The target was barrier-to-autointegration factor from a ray-finned fish, possibly a single domain of it: MSTTSRKYATFVSEPMLNKSVRAVPGVGDVLGRRLETRQHSQATNLLGVYLQTGRNQNKFCHWMNENCGANRQQASRSFKAMSEWSDQNL

The starting binder was a nanobody of 123 residues: QVQLQESGGGLVQAGSSLRLACAATGSISSDAFMGWYRQAPGKQRGMVAIILNNGLIAYADSVKGRFTISRDNAKNTVYLQMNSLKPEDTATYYCHASRYGKVGGKKRNYPYWGQGTQVTVSS

Modelled complex:
């Protein structure tokens, strides 16, 4: 499926500062609520996870599953968005 | 415009410590992501440590437990304390800032880099 969906395109092309975790591709209302209860309410909290897992897709996706119940497709979408944002902004 | 100036590099023996400092000049907000990257000859530039705008810190696996990043927002300065240095840590260390801004009507986080400081660790 295309990685150029409107949510994805917006996320990777805009600043991450002060964005909700729910703005992250692959994170909707359910996953977002779960992440919020685990002190991960900001998109930058997931960026921190992405960086702390060494930019490793398997480790990031495992963390997402363990901490908010994301399936592989949802977690991979979030990973790819974080990776692309980071390549352009870090 | 943002300018970043590193200091504190040098030649040291394995097991030694160094402390790098990076002073930012120009308009940089406390909300900027700041950190350190390094590049050895023939390698790609890689993240060493970064402090995000919410205070979260990420380290590369190869430096966890040995390096400590800190930030003094009042001085617009980020530090990297490097302990138990190894020859594998030999590289040019670059200060990095990712600052929210608007250029040509486009709003995003823009990356900025210092000129680099050499750290050489002999065995």

The site combined helical target residues, including Thr44, Leu47, Leu51, Trp85 and Asn89, with loop residues such as Pro15, Leu17 and Leu90. The nanobody met it with its three binding loops, CDR1 to CDR3, and part of its framework.

All structures and outcomes here were computed rather than measured. Each step was compared with the reference, the best design up to that point. Numbering runs sequentially along each chain, not by an antibody scheme, and residues belong to the binder unless marked as the target's.

## Step 1: Positions 54 and 108

What Asn54Gly with Arg108Glu did, basically, was sharply reduce predicted binding. In the starting design, Asn54 in CDR2 hydrogen-bonded to target Thr44, and Arg108 in CDR3 to the backbone of target Gln88. The variant could not be placed reliably and was dropped. Glycine's flexibility or the charge reversal may have been responsible.

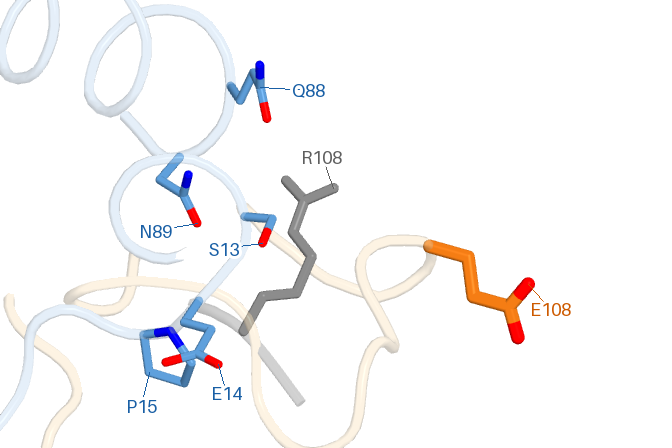
Arg108Glu laid onto the earlier pose near target Pro15 and Gln88, with the old side chain gray, the new one orange and target residues blue. Dashes in these pictures mark polar contacts in a single prediction; the discussion ignores those that don't recur across predictions.

## Step 2: Positions 53, 57 and 108

Asn53Asp, Ile57Leu and Arg108Ile amounted to a predicted downgrade to binding and were not kept. Asn53 had rested against target Leu17, while Ile57 only grazed target Gln52. The new pose was uncertain, but a charge beside leucine could be costly, and isoleucine's side chain cannot form arginine's hydrogen bonds.

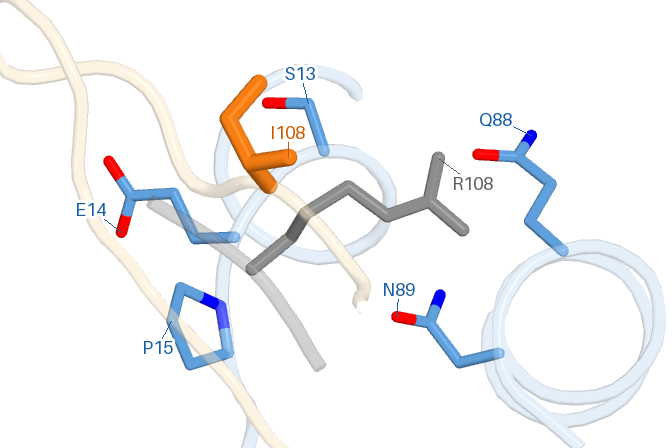
Arg108Ile laid onto the earlier pose near target Pro15, Gln88 and Asn89.

## Step 3: Positions 58 and 109

With Ala58Val and Asn109Gln, modelled affinity increased, and the variant became the reference. Ala58 in CDR2 had hardly reached target Leu51 and Gln52, whereas valine packed against both and against target Gly48. Gln109 in CDR3 kept the packing on target Trp85 and Asn89, though a backbone hydrogen bond to the latter disappeared. Valine plausibly filled spare room over the helix, but neither mutation was tested alone.

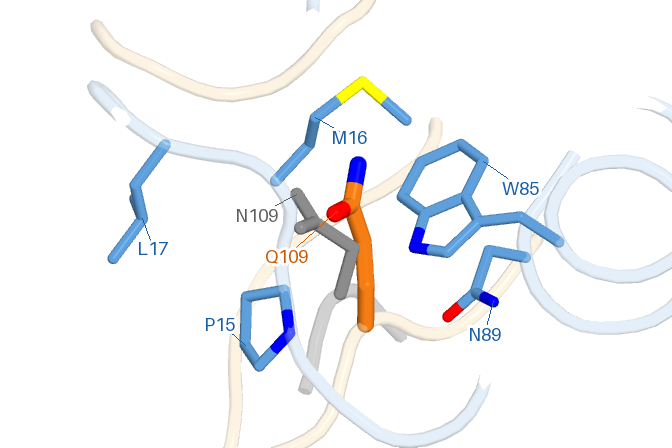
Asn109Gln with target Pro15, Trp85 and Asn89.

## Step 4: Positions 33, 56 and 108

Once Phe33Tyr, Leu56Phe and Arg108Tyr were introduced, the nanobody was predicted to bind far more loosely, so the reference stood. Phe33 in CDR1 had nestled among target Thr44, Leu47, Trp85 and Leu90, while the other two residues made only glancing contact. No dependable pose emerged. Tyrosine's hydroxyl may have been a poor match for the largely hydrophobic patch around position 33.

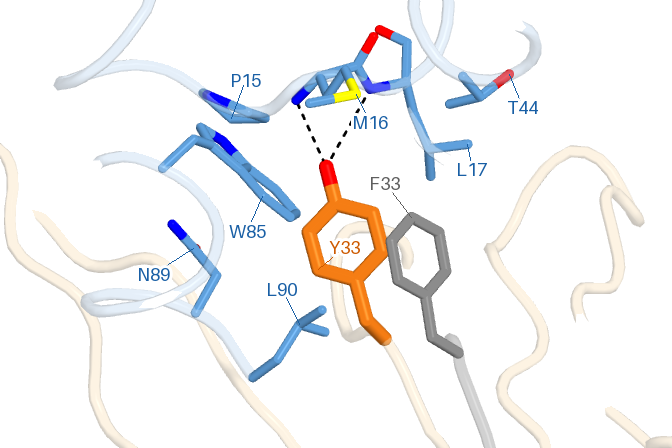
Phe33Tyr with target Thr44, Trp85 and Leu90.

## Step 5: Positions 54 and 108 again

For Asn54Gly with Arg108Glu, now on the newer reference, the direction of predicted binding was steeply downward. Here Asn54 had only brushed target Gln42, and Arg108 target Pro15 and Gln88. Such light contacts did not explain why the variant lacked a reliable pose, and the pair was again discarded.

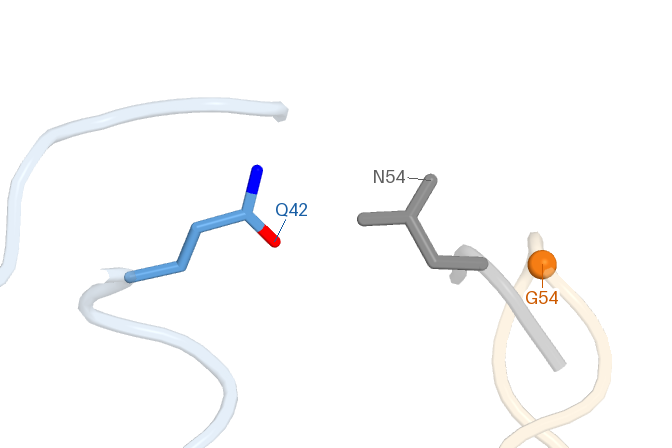
Asn54Gly laid onto the earlier pose near target Gln42.

## Step 6: Positions 52, 53 and 100

The computed binding outlook for Leu52Trp, Asn53Glu and Tyr100Leu was strongly negative, and none was retained. Leu52 had packed against target Leu47, Asn53 had hydrogen-bonded to target Thr44 and the backbone of target Leu17, and Tyr100 had covered target Pro15 and Leu17. Without a trustworthy pose, crowding in CDR2 and the loss of a broad ring in CDR3 remained only possible explanations.

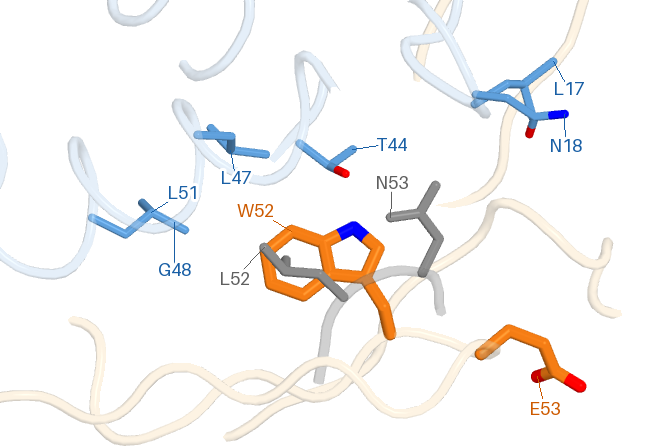
Leu52Trp and Asn53Glu laid onto the earlier pose near target Leu17, Thr44 and Leu47.

## Step 7: Positions 56, 98 and 100

What Leu56Lys, Ser98Leu and Tyr100Phe did was boost predicted binding, and all three entered the reference. In CDR3, Leu98 traded serine's hydrogen bond to the backbone of target Asn89 for packing on that residue and target Trp85, while His96 took up a bond to the same backbone. Phe100 still covered target Pro15 and Leu17, and Lys56 made no lasting contact.

Elsewhere, Asp31 and Asn53 gained packing on target Leu17, although Asn53 lost its hydrogen bond there and Phe33 left target Leu90. Burying more hydrophobic surface may have outweighed these losses.

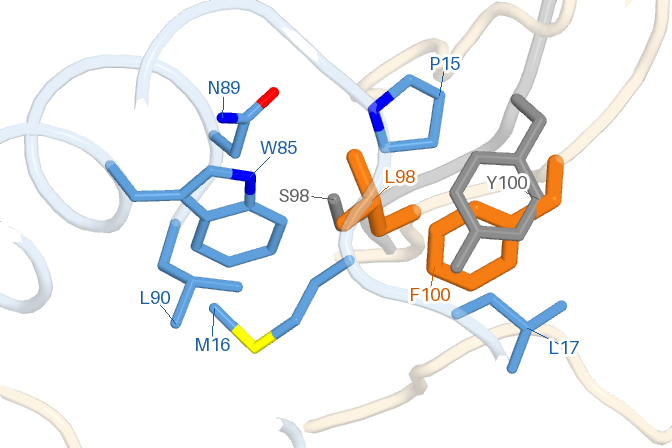
Tyr100Phe and Ser98Leu with target Pro15, Leu17, Trp85 and Asn89.

## Step 8: Positions 31, 53 and 100

Asp31Lys, Asn53Met and Phe100Val were a major downgrade to predicted binding and were set aside. All three original residues had leaned on target Leu17, and Asn53 had also hydrogen-bonded to target Thr44. The variant's placement was unresolved. Reversing a charge, removing an amide and replacing a ring all at once may have dismantled the surface around that leucine.

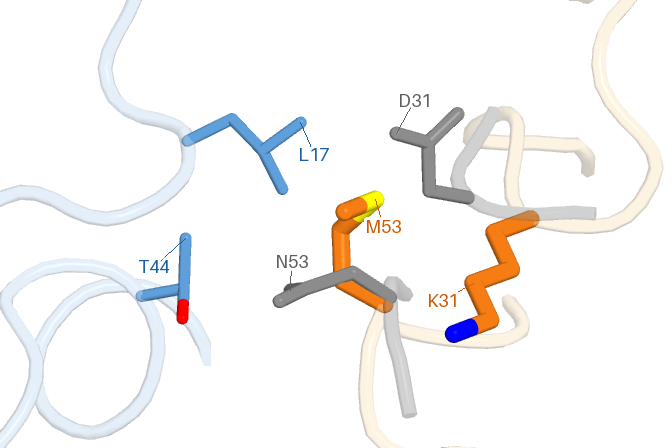
Asn53Met and Asp31Lys laid onto the earlier pose near target Leu17 and Thr44.

## Step 9: Positions 31 and 108

With Asp31Glu and Arg108Tyr, modelled affinity was roughly maintained, leaving the reference unchanged. Glu31 packed on target Leu17 as aspartate had, and Tyr108 skimmed target Pro15 as arginine had. Packing lapsed between Phe33 and target Trp85, Met47 and target Leu51, and Phe100 and target Pro15, with no evident net cost.

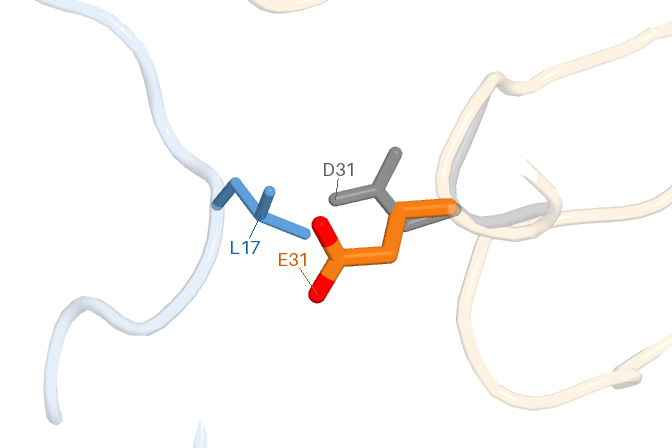
Asp31Glu beside target Leu17.

## Step 10: Positions 34, 54, 56 and 108

Once Met34Leu, Asn54Pro, Lys56Leu and Arg108Tyr were in place, the nanobody was expected to bind more tightly, and it became the reference. Positions 34 and 54 had no persistent target contact before or after. The restored Leu56 grazed target Thr44 and Asn45, and Tyr108 stayed at the fringe.

Ile50 gained packing on target Leu90 and Leu52 on target Leu47, while Asn53 lost its packing on target Leu17 and its bond to target Thr44. Proline restricts the backbone and might have reshaped CDR2, but its effect was not isolated.

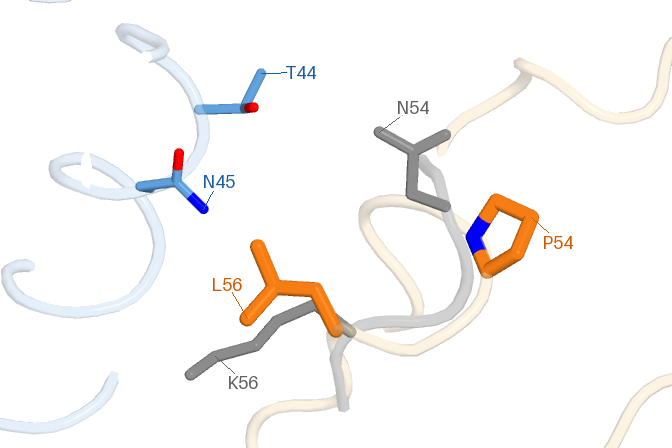
Lys56Leu and Asn54Pro with target Thr44 and Asn45.

## Step 11: Positions 52 and 56

Leu52Gly with Leu56Arg sent predicted binding sharply downward, and both were rejected. Leu52 had lain across target Leu47 and Leu51, with Leu56 at the edge near target Thr44 and Asn45. No convincing pose was found. Glycine probably left the two target leucines uncovered, although the bulky, charged arginine could have contributed.

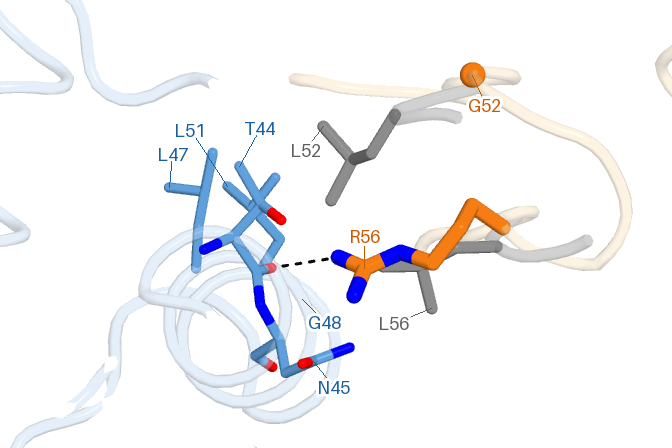
Leu56Arg and Leu52Gly with target Thr44, Asn45, Leu47 and Leu51.

## Step 12: Positions 56, 98, 107 and 111

For Leu56Ile, Leu98Gly, Lys107Arg and Pro111Leu, the predicted outlook was very poor, so the reference remained. The nanobody shifted on the target. Gly98 lost leucine's packing on target Trp85 and Asn89, and Arg107 lost lysine's on target Pro15. Phe33 and Met47 also shed contacts, while Leu111 stayed marginal. Ile56 settled against target Thr44 and Asn45, apparently too little to offset the loss of CDR3 packing.

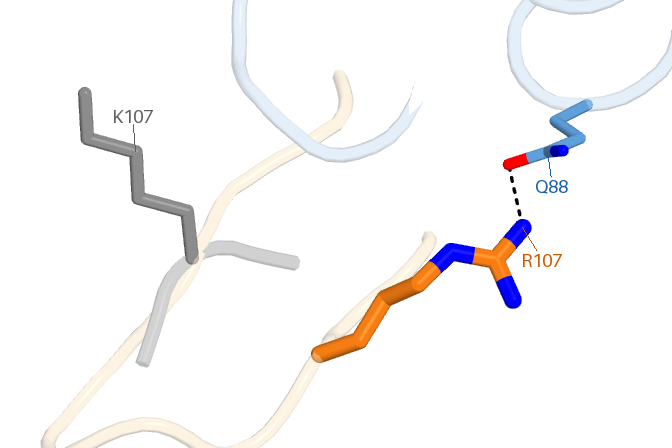
Lys107Arg near target Gln88, with the old binder laid onto the new pose.

## Step 13: Positions 50, 56 and 107

What Ile50Asp, Leu56Ile and Lys107Ser did was greatly reduce computed binding, and none was carried forward. Ile50 in CDR2 had contacted target Leu51 and Leu90, and Lys107 had lain against target Pro15. The new arrangement was uncertain, but burying a carboxylate among leucines is generally costly, and serine may have been too short to replace lysine.

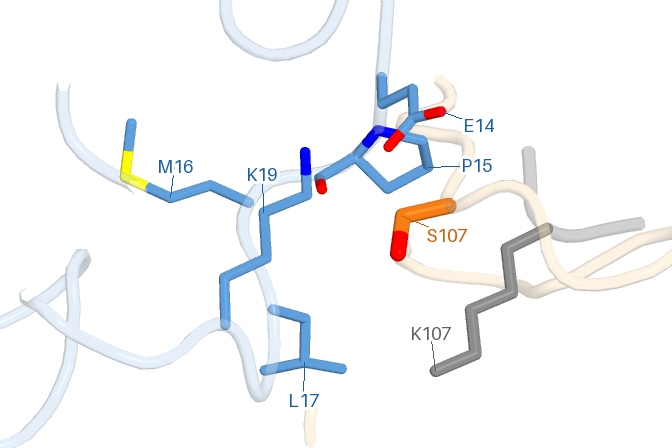
Lys107Ser laid onto the earlier pose near target Glu14, Pro15 and Leu17.

## Step 14: Positions 58 and 109

Val58Ile with Gln109Met came out as a large predicted downgrade and was dropped. Val58 had fitted against target Gly48, Leu51 and Gln52. Besides packing, Gln109 by now hydrogen-bonded to target Asn89 and the backbone of target Glu14. Methionine lacks glutamine's amide, which suggested a cause, though there was no reliable pose to check it against.

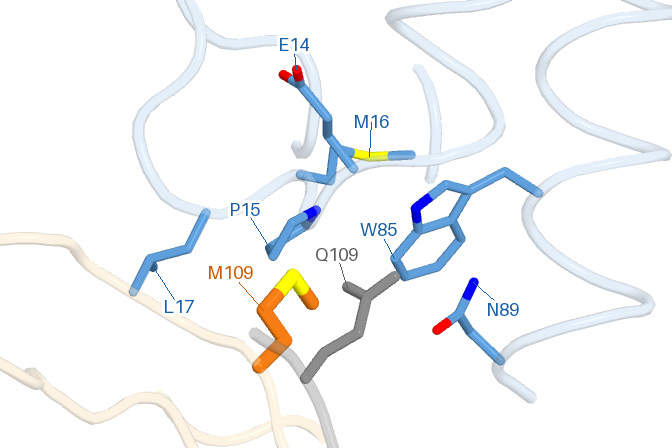
Gln109Met with target Glu14, Pro15, Trp85 and Asn89.

## Step 15: Positions 33 and 111

With Phe33Val and Pro111Asn, predicted affinity decreased steeply, and the reference held. Phe33 had spanned target Thr44, Leu47 and Trp85, whereas Pro111 scarcely met target Asn89. The variant could not be positioned with confidence. Valine may have been too small for the patch, and removing proline may have loosened CDR3.

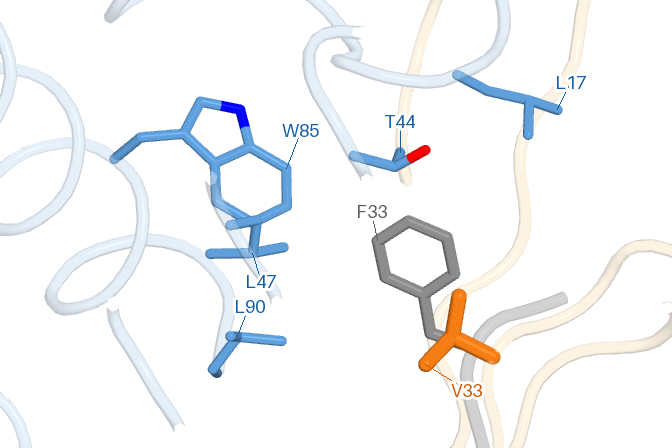
Phe33Val laid onto the earlier pose near target Thr44, Leu47 and Trp85.

## Step 16: Positions 31, 55 and 110

Once it carried Asp31Glu, Gly55Asp and Tyr110Phe, the nanobody was predicted to bind more tightly and became the reference. Glu31 preserved the packing on target Leu17, and positions 55 and 110 had no stable target contact in either design. The contacts did not explain the gain, though an effect on loop shape was conceivable.

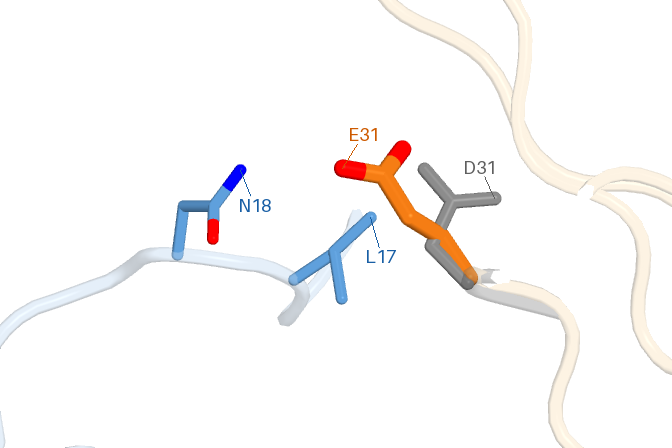
Asp31Glu with target Leu17 and Asn18.

## Step 17: Positions 50, 56 and 58

For Ile50Thr, Leu56Tyr and Val58Ile, predicted binding moved downward, and the set was not adopted. Thr50 kept only a faint touch on target Leu51, Tyr56 packed on target Thr44, Asn45 and Gly48, and Ile58 retained valine's partners. Ala32, Met47 and Asn53 gained contacts, but Glu31 lost target Leu17 and Gln109 lost target Trp85. The additions seemingly could not repay thinner coverage of these hydrophobic residues.

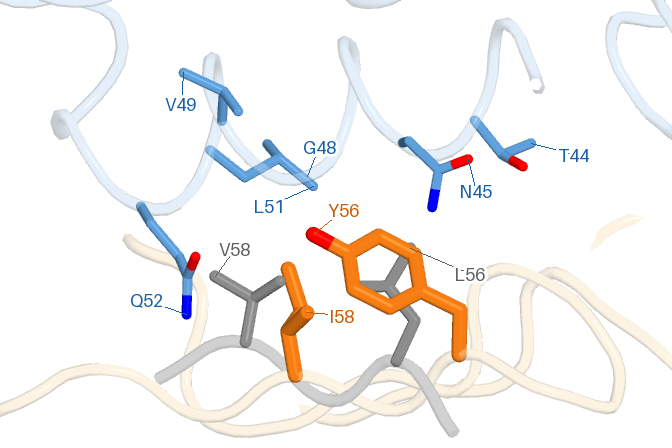
Val58Ile and Leu56Tyr with target Thr44, Asn45, Gly48, Leu51 and Gln52.

## Step 18: Positions 33, 98 and 107

The modelled binding outlook for Phe33Tyr, Leu98Ser and Lys107Ala was strongly negative, and the reference was kept. Tyr33 stayed on target Trp85 but exchanged target Thr44 and Leu47 for target Leu17, hydrogen-bonding to its backbone. Ser98 lost leucine's packing on target Trp85 and Asn89, while Ala107 still reached target Pro15. His96, Gln109 and Trp113 also lost contacts, suggesting a disturbance around CDR3 that gains at Asn53 and Leu56 did not offset.

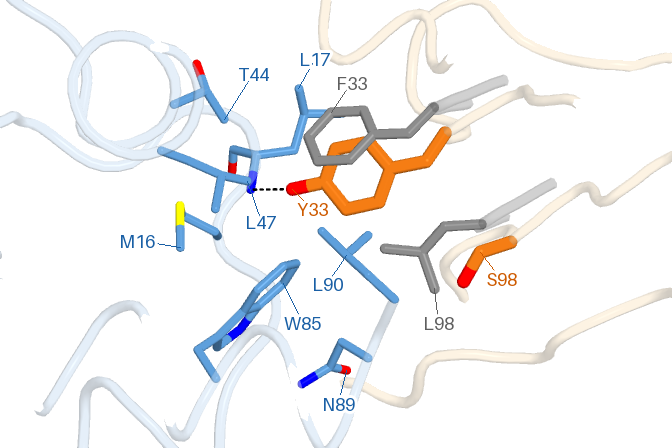
Phe33Tyr and Leu98Ser with target Leu17, Leu47, Trp85 and Asn89.

## The resulting design

The best design came from step 16 and was predicted to bind far better than the start, with a confidently modelled interface. It carried Asp31Glu, Met34Leu, Asn54Pro, Gly55Asp, Ala58Val, Ser98Leu, Tyr100Phe, Arg108Tyr, Asn109Gln and Tyr110Phe.

Its sequence was: QVQLQESGGGLVQAGSSLRLACAATGSISSEAFLGWYRQAPGKQRGMVAIILNPDLIVYADSVKGRFTISRDNAKNTVYLQMNSLKPEDTATYYCHALRFGKVGGKKYQFPYWGQGTQVTVSS

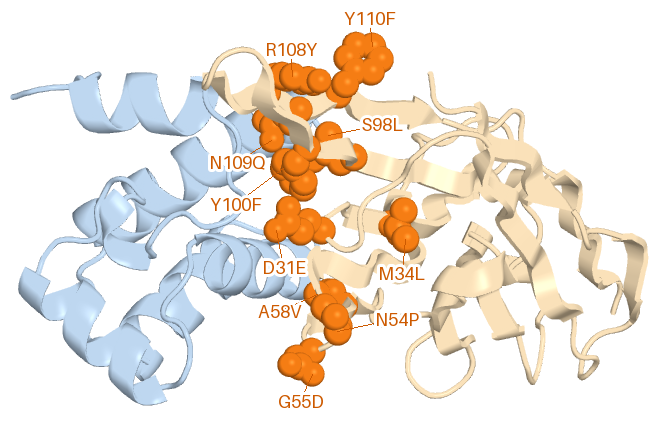
The final complex, with the target pale blue, the binder pale orange and side chains that differ from the start as orange spheres.

## What this target wants

The predictions favored hydrophobic coverage of the target's helices: Phe33 against target Thr44, Leu47 and Trp85, Leu98 against target Trp85 and Asn89, and Met47, Ile50, Leu52 and Val58 around target Leu51. On the loops, they favored an aromatic ring at position 100 over target Pro15 and Leu17, flanked by Lys107 and an acidic residue at 31, with Trp113 on target Leu90. Polar groups completed the fit, with His96 and Gln109 hydrogen-bonding to target Asn89, and Asp61 and the Tyr59 backbone to target Gln52.

The predictions disfavored sets that shrank or added polarity to positions 33, 50 or 98, put glycine or tryptophan at 52, removed the ring at 100, or took the amide from 53 or 109. Extra contact at peripheral position 56 did not rescue losses elsewhere. Because mutations always came in groups, each of these single-position preferences remained an inference.